Client: How does a small helical protein grip a surface that mixes aromatic and aliphatic side chains with histidines, a glutamine and an arginine? It has to cover the greasy parts without stranding the polar ones. My target is the glutamine-hydrolyzing GMP synthase of a Thermoproteota archaeon.

The target sequence: MNKKIAILGPGGQYNHLIFRRIKELGYHAELMPLVKKTLDKIEEYDSIIIGGGPARLENNSEELKVVKELLLNEDKPVLGICLGFQAISLAYGGKLTRTQPAFGPQKIIVKEKNELFEGIPEVFLVWESHNDTVSELPKEFKVLAYAEKGHIEAAKHIKKKIYGVLFHPEVEHSQFGLKILLNFITLA

My starting binder, 64 residues long: QREYTDAEMRRILEEAFRAVGGDLSRFEEEMQRLSKRLNLSEEQQERMLEIAMEIAFKAAKENQ

Computed backbone of the complex, before any changes:
């Protein structure tokens, strides 16, 4: 049976690319809004991707409340992309900081071998579009990769199958983006 | 709603990229202004972003 992927989109121009890439990999995907009502359907899916969006997250943001509820009640693999990574980090007590806007190519340096980056070189070029970075990672998480500029680009939960990337693997020009998504989807 | 070919959109975006001297932050600002001025649909904005990515990645590789 093919895996079913839930894509929770908080808005913006990138979530349809996530959907397109998952379909290109041959998996069933559903793009749904990142709202509380969507959580009623989440049990139908094998893996969850939380997409990017234009909103800046704050402690009382509705998006963050939904992500907190999802993470409390869910043992399925979760990947947060851009805003999704920021939301996961805040949900576990991490911190964000406003930086210079990032819009364009960014070199990634893999810090530690891991299943998300299996078969991927230590250094590769990806697309970024964000205004905030994770400045303090929750203690339940460890860093997987840094930007060449030094900020955190990827992290994973130490015990759970919860991952985050600040860059956009769904963008065609992000090197190895499809492989990263496939590695996430095929997590046993 | 005016239609733009990929070639027309690329020319507009290349001119904008040159006008800001390749500064990606300013390029993003110009893209936002262009989107409003040209009254682009969501689909057209998505296509504009794809072409802008091509321009930005080409420039990044040339500057390695």
């Amino acid at each position: 049976m093919n895996k079913k992927i839930a894509i929770l989109g908080p808005g913006g121009q990138y979530n349809h690319l996530i959907f397109r890439r998952i379909k290109e990999l041959g998996y069933h995907a559903e793009l749904m809004p990142l709202v509380k009502k969507t959580l009623d359907k989440i049990e139908e899916y094998d893996s969850i991707i939380i997409g990017g969006g234009p909103a800046r997250l704050e402690n009382n943001s509705e998006e963050l409340k939904v992500v907190k509820e999802l993470l409390l009640n869910e043992d399925k693999p979760v990947l947060g992309i851009c805003l999704g990574f920021q939301a996961i980090s805040l949900a576990y007590g991490g911190k964000l900081t406003r930086t210079q806007p990032a819009f364009g190519p960014q070199k990634i340096i893999v810090k530690e071998k891991n299943e998300l980056f299996e078969g991927i070189p230590e250094v590769f070029l990806v697309w970024e579009s964000h205004n905030d970075t994770v400045s303090e990672l929750p203690k339940e998480f460890k860093v997987l990769a840094y930007a060449e500029k030094g900020h955190i680009e990827a992290a994973k939960h130490i015990k759970k199958k919860i991952y985050g990337v600040l860059f956009h693997p769904e963008v065609e020009h992000s090197q190895f983006g499809l492989k990263i998504l496939l590695n996430f989807i095929t997590l046993a | 709603q005016r239609e733009y070919t990929d070639a027309e959109m690329r020319r507009i975006l290349e001119e904008a990229f040159r006008a800001v001297g390749g500064d990606l932050s300013r390029f993003e600002e110009e893209m936002q202004r262009l989107s409003k001025r040209l009254n682009l649909s969501e689909e057209q904005q998505e296509r504009m972003l794809e072409i802008a990515m091509e321009i930005a990645f080409k420039a990044a590789k040339e500057n390695q």

Consultant: The binder meets that surface with its second and third helices. Every structure and outcome we discuss is computed, not measured.

Client: The first step is E28L. In the binder's second helix, Glu28 rests against the target's Phe103. How would the change affect the interaction?

Consultant: It would weaken it, by prediction. Leucine still meets Phe103, but binder Glu46 loses the target's His16. A greasier side chain is apparently not enough here.

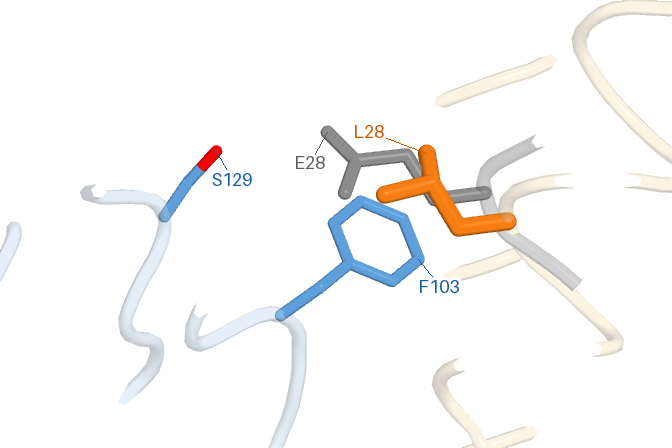
E28L near the target's Phe103 and Ser129, with the old side chain gray, the new one orange and target residues blue. Dashes in these pictures mark polar contacts in a single prediction; only those that persist from model to model count as bonds in the text.

Client: Next is E28R+M53I. Met53, in the third helix, touches the target's Tyr14, Trp127 and Val171. Does this variant show enhanced affinity over the start?

Consultant: Yes, predicted affinity is enhanced, making this the current lead. Arg28 keeps Phe103, while Ile53 keeps Trp127 and Val171 but leaves Tyr14. Arginine can stack on an aromatic ring, and isoleucine is less floppy than methionine; either might help.

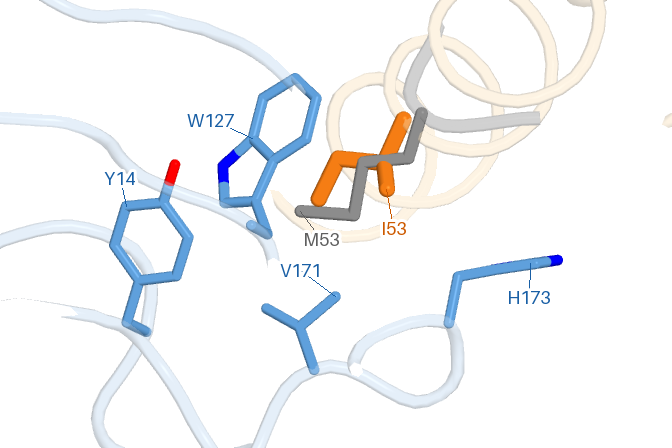
M53I among the target's Tyr14, Trp127, Val171 and His173.

Client: Leu49, in the third helix, lies against the target's Gln13, Tyr14 and Phe103. True or false: L49Q changes binding very little.

Consultant: False; predicted binding deteriorates sharply. Glutamine retains only Tyr14. A polar amide probably makes a poor filler between aromatic rings.

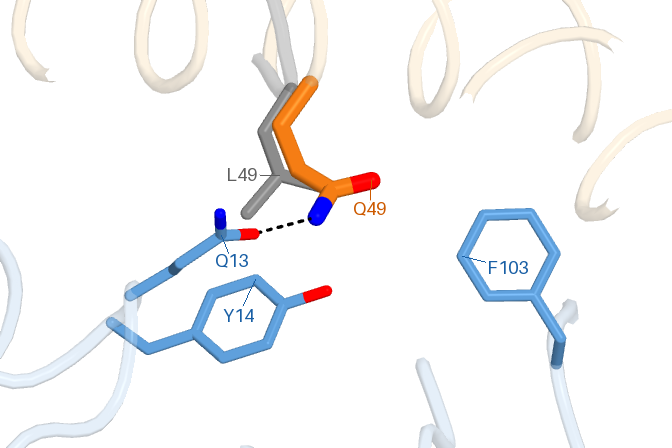
L49Q with the target's Gln13, Tyr14 and Phe103.

Client: Glu54, further along that helix, leans on the target's His173. Tighter or looser after E54M?

Consultant: Neither, really, in the prediction, so Glu54 stays. Methionine touches the same histidine, suggesting this contact doesn't require a charge.

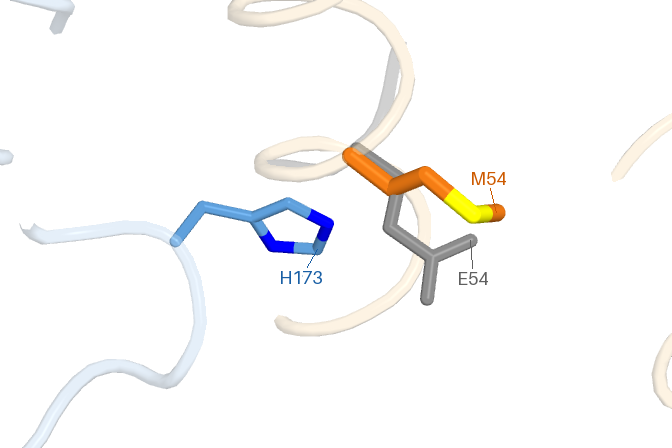
E54M beside the target's His173.

Client: Gln45, early in the third helix, hydrogen-bonds to the target's Gln13. What would Q45E do to the interaction?

Consultant: It likely wouldn't change it, and the current lead stands. The model still shows a hydrogen bond to Gln13, now involving backbone, which may be an even trade.

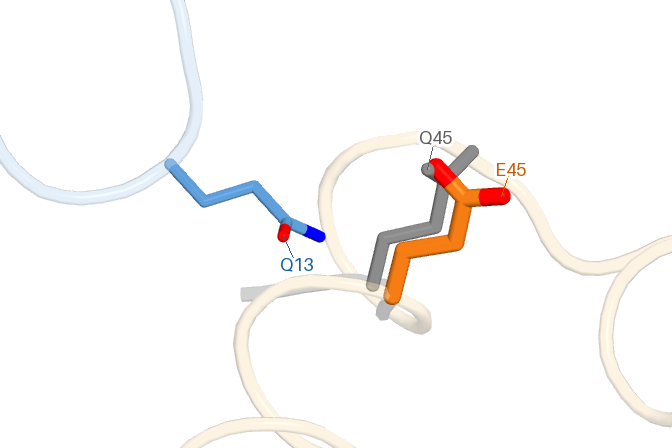
Q45E beside the target's Gln13.

Client: L49M+E50D revisits Leu49 and changes its neighbor Glu50, which hydrogen-bonds to the target's His16 and forms a salt bridge with Arg20. Is affinity enhanced?

Consultant: No, the predicted affinity is diminished. Met49 keeps Gln13 and Phe103 but loses Tyr14, and Asp50 makes no lasting contact. Aspartate is probably too short to reach, though either change could be responsible.

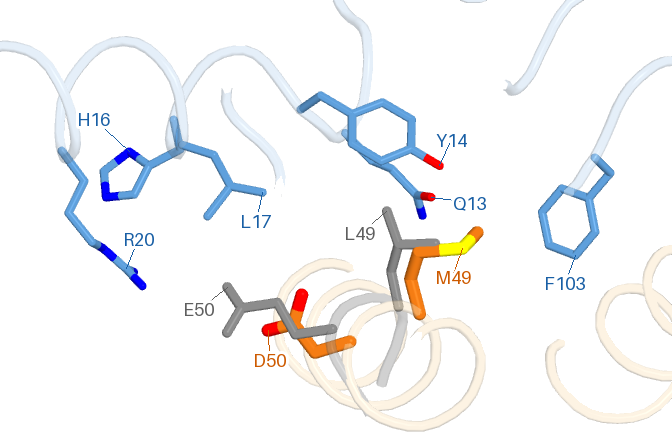
L49M+E50D with the target's Gln13, Tyr14, His16, Arg20 and Phe103.

Client: In I53M+F57E, Ile53 starts against the target's Trp127 and Val171, and third-helix Phe57 against Pro105, Leu125, Val126, Trp127 and His173. True or false: binding changes very little.

Consultant: False; it is predicted to deteriorate greatly, and the binder can't be placed reliably. Since the starting design accommodates Met53, I suspect the glutamate, which puts a charge on a largely hydrophobic patch.

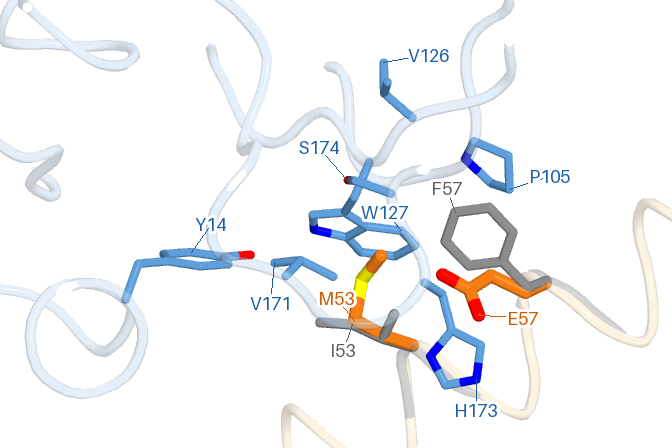
I53M+F57E laid onto the earlier design's pose, near the target's Tyr14, Pro105, Trp127, Val171 and His173.

Client: Leu24, in the second helix, touches the target's Phe103, as Leu49 does. Tighter or looser after L24I+L49I?

Consultant: Much looser, as modelled. Ile24 still reaches Phe103, but Ile49 holds only Tyr14, just as glutamine does. Branching nearer the backbone may spoil the fit at 49, although I can't clear Ile24.

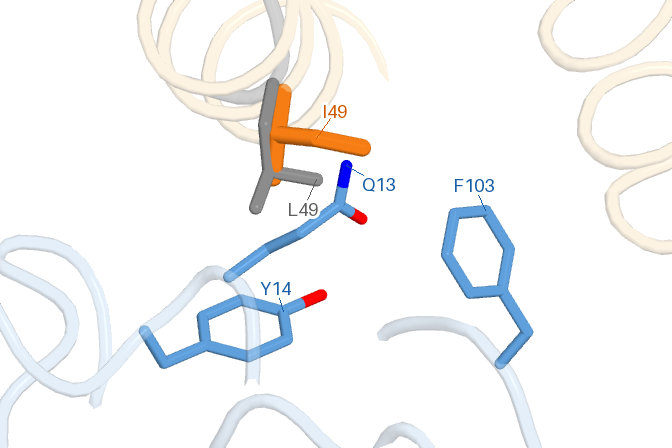
L49I with the target's Gln13, Tyr14 and Phe103.

Client: E50S+F57W replaces the binder's partner for His16 and Arg20, and its ring against Pro105 and Trp127. How would that alter the interaction?

Consultant: The predictions show little difference, so neither change is kept. Ser50 has no stable partner, while Trp57 keeps the phenylalanine's contacts. Elsewhere, binder Phe27 gains the target's Phe103 as Leu49 loses it, and Glu46 shifts from Gln13 to Leu17. Gains and losses may be cancelling.

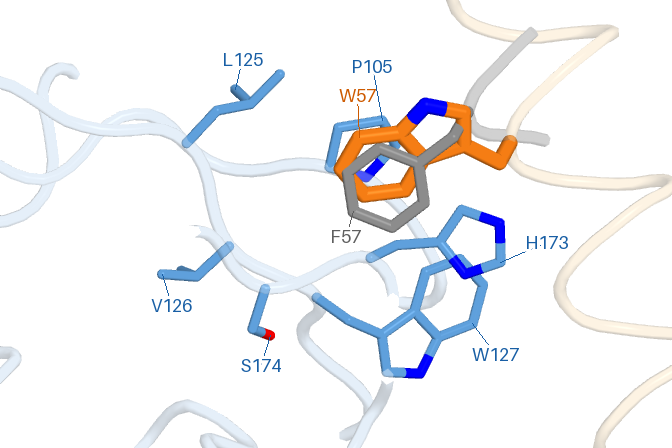
F57W among the target's Pro105, Leu125, Val126, Trp127 and His173.

Client: Arg28 lies on the target's Phe103, and Gln45 bonds to its Gln13. Does R28Y+Q45D show enhanced affinity?

Consultant: No, computed affinity is diminished. Both new residues keep those partners, but binder Phe57 loses the target's Val126, and Ala60 loses Pro105. The third helix may shift slightly; I can't say which change causes it.

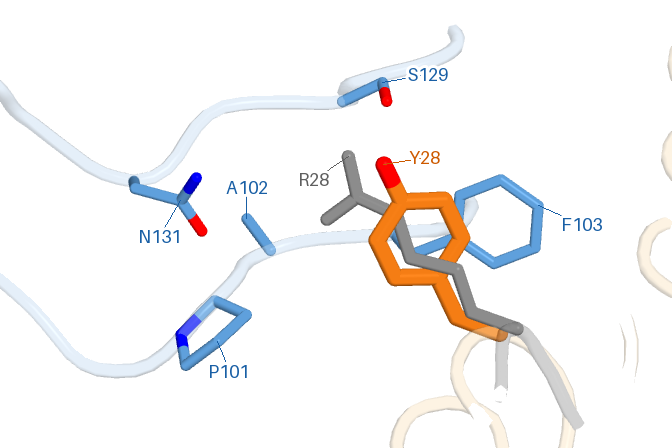
R28Y near the target's Pro101, Ala102, Phe103 and Asn131.

Client: Now F57W alone, at that patch around the target's Pro105 and Trp127. True or false: binding changes very little.

Consultant: False; predicted binding improves, and this becomes the current lead. Trp57 has the same neighbors, and its larger ring probably covers them more fully. Binder Arg28 also gains a hydrogen bond to the backbone of the target's Ala102, while Glu54 slips from His173. In hindsight, E50S seems to mask this benefit.

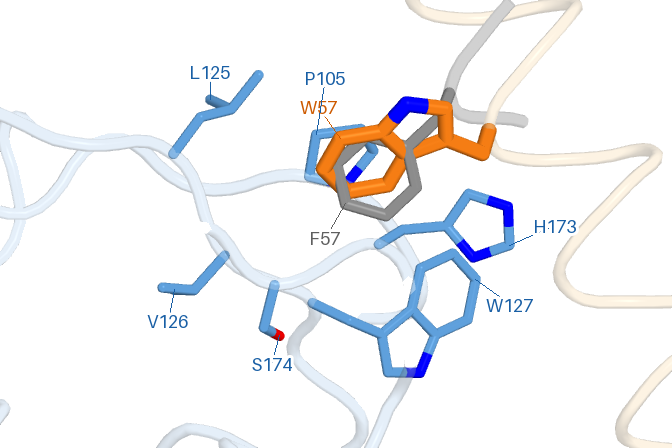
F57W against the target's Pro105, Leu125, Val126, Trp127 and His173.

Client: Glu50 now engages the target's His16, Leu17 and Arg20, while Glu54 only grazes His173. Tighter or looser after E50Y+E54Q?

Consultant: Looser, by prediction. Tyr50 gives up those partners and merely brushes the target's Glu172, while Gln54 remains marginal. The hydrogen bonds from binder Arg28 and Gln45 go too. The missing salt bridge is a likely contributor.

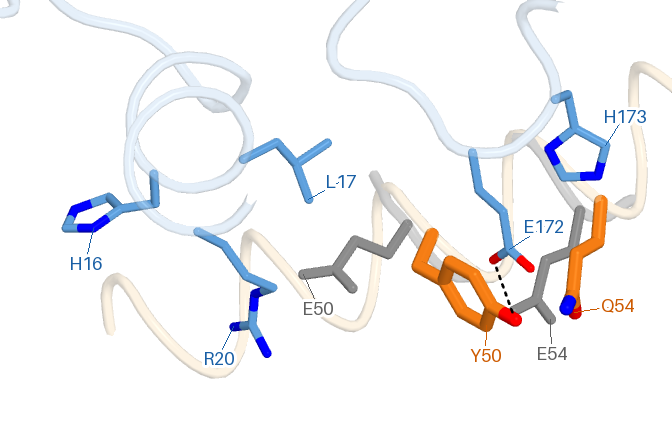
E50Y+E54Q with the target's His16, Leu17, Arg20, Glu172 and His173.

Client: How would E50Y alone, at that same His16 and Arg20 site, change the interaction?

Consultant: It is predicted to weaken it, so the loss doesn't require E54Q. Tyrosine again only skims Glu172. Binder Glu46 picks up a hydrogen bond to His16, apparently too little to replace an acid paired with Arg20.

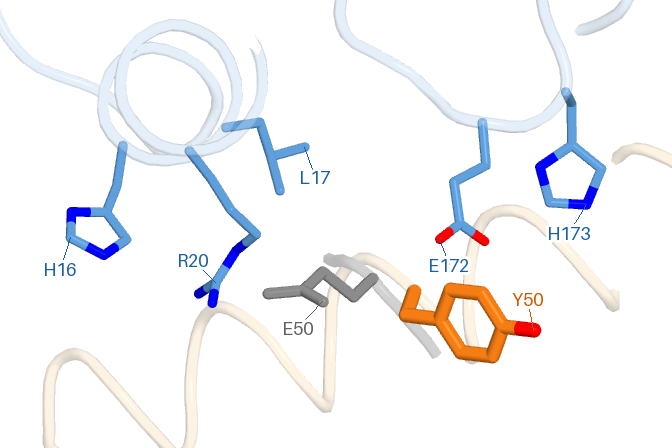
E50Y with the target's His16, Leu17, Arg20 and Glu172.

Client: Trp57 spans the target's Pro105, Leu125, Val126, Trp127 and His173. Does W57Q show enhanced affinity?

Consultant: No, expected affinity is greatly diminished, and no dependable binding arrangement emerges. Glutamine is neutral, so charge needn't be the problem with glutamate here. The patch seems to need a broad, nonpolar ring.

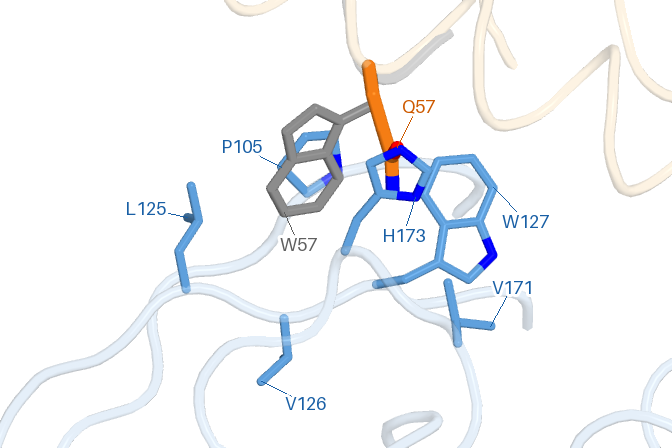
W57Q laid onto the earlier design's pose, among the target's Pro105, Leu125, Val126, Trp127 and His173.

Client: I53M+W57F restores the starting residues on either side of the target's Trp127, which Ile53 and Trp57 both touch. True or false: binding changes very little.

Consultant: False; modelled binding deteriorates. Met53 actually adds Tyr14 and His173, and Phe57 keeps the tryptophan's partners, but binder Arg28 and Gln45 lose their hydrogen bonds. Touching more residues needn't mean fitting better. The smaller ring could explain the loss, leaving methionine's share uncertain.

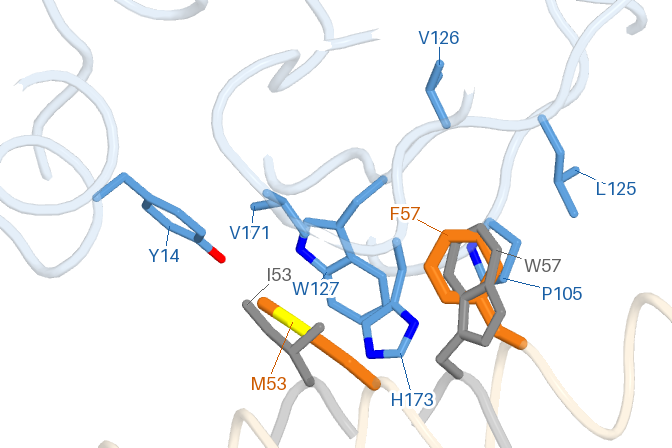
I53M+W57F with the target's Tyr14, Pro105, Trp127, Val171 and His173.

Client: Glu46, in the third helix, sits against the target's Gln13 and His16. Tighter or looser after E46M?

Consultant: Neither, really, as computed, so Glu46 stays. Methionine keeps His16 and trades Gln13 for Leu17 and Arg20, while the target's Phe103 exchanges binder Leu49 for Ala56. These swaps seem to balance.

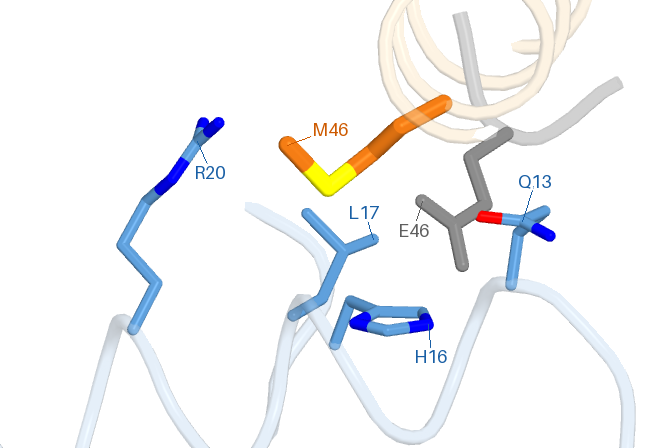
E46M near the target's Gln13, His16, Leu17 and Arg20.

Client: Glu54 hardly reaches the target's His173, and Lys61, late in the third helix, just brushes its Leu125. How would E54D+K61M change the interaction?

Consultant: It would strengthen it in the model, and both changes join the current lead. Asp54 hydrogen-bonds to His173, and Met61 settles against Pro105 and Leu125, though Arg28 loses its bond to Ala102. The shorter acid may align better, and methionine may extend the hydrophobic cover; their contributions can't be separated.

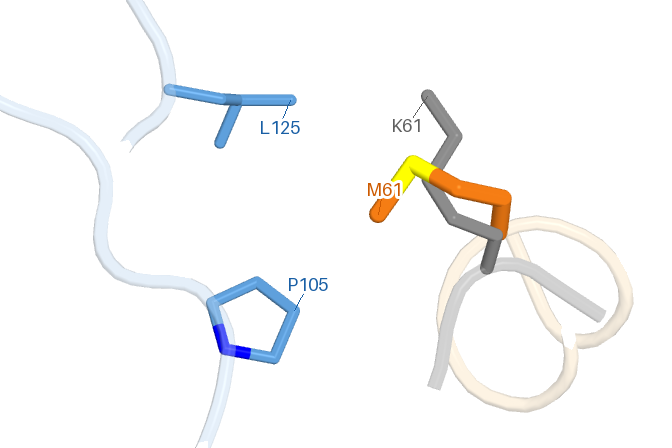
K61M beside the target's Pro105 and Leu125.

Client: In the second helix, Ser25 grazes the target's Pro101, and Gln32 has no regular partner. Does S25A+Q32E show enhanced affinity?

Consultant: No, predicted affinity is comparable, and neither change is kept. Neither new residue makes a persistent contact, so both probably lie outside the working interface.

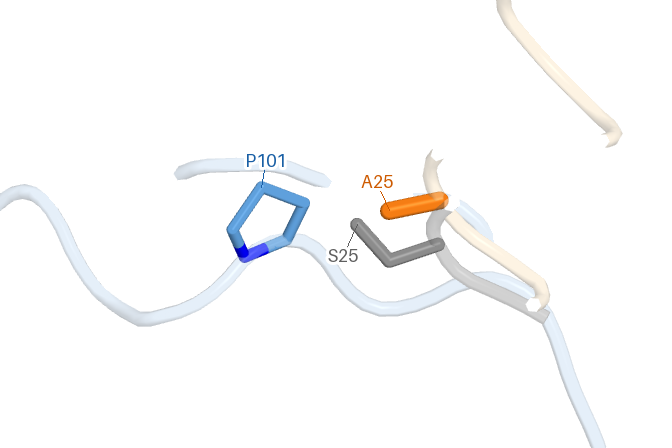
S25A near the target's Pro101.

Client: Which design comes out best overall?

Consultant: The one carrying E28R+M53I+E54D+F57W+K61M. It is predicted to bind far better than the start, with a confidently modelled interface.

Its sequence: QREYTDAEMRRILEEAFRAVGGDLSRFREEMQRLSKRLNLSEEQQERMLEIAIDIAWKAAMENQ

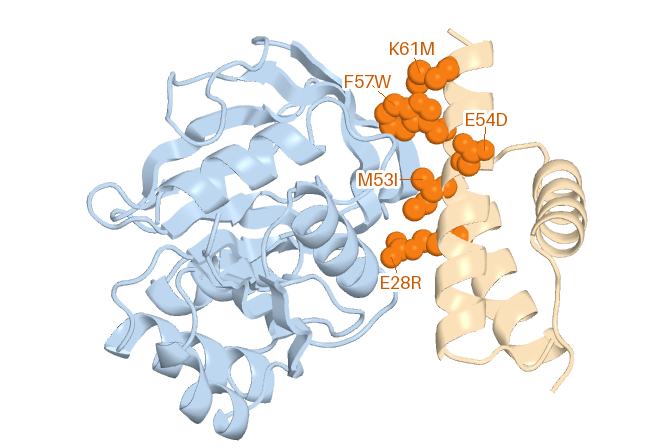
The final complex, with the target pale blue, the binder pale orange and side chains that differ from the start as orange spheres.

Client: So what does this target want from a binder?

Consultant: The predictions favor a hydrophobic stripe along the third helix. That means a large aromatic at 57, preferably tryptophan, over the target's Pro105, Leu125 and Trp127, and leucine at 49 against Gln13, Tyr14 and Phe103. Around that stripe they favor Glu50, long enough to reach the target's His16 and Arg20.

They also favor Ile53 against the target's Trp127 and Val171, Met61 on Leu125, Asp54 at His173, and Arg28, which in the final model lies on Phe103 and hydrogen-bonds to Asn131. Each of these arrives with a partner, so its individual value is less certain. Binder positions 25, 32 and 46 tolerate the changes tried.

What they disfavor is glutamine or glutamate at 57, a polar residue at 49, leucine at 28, and giving up the salt bridge at 50. Even conservative replacements for Leu49 deserve caution.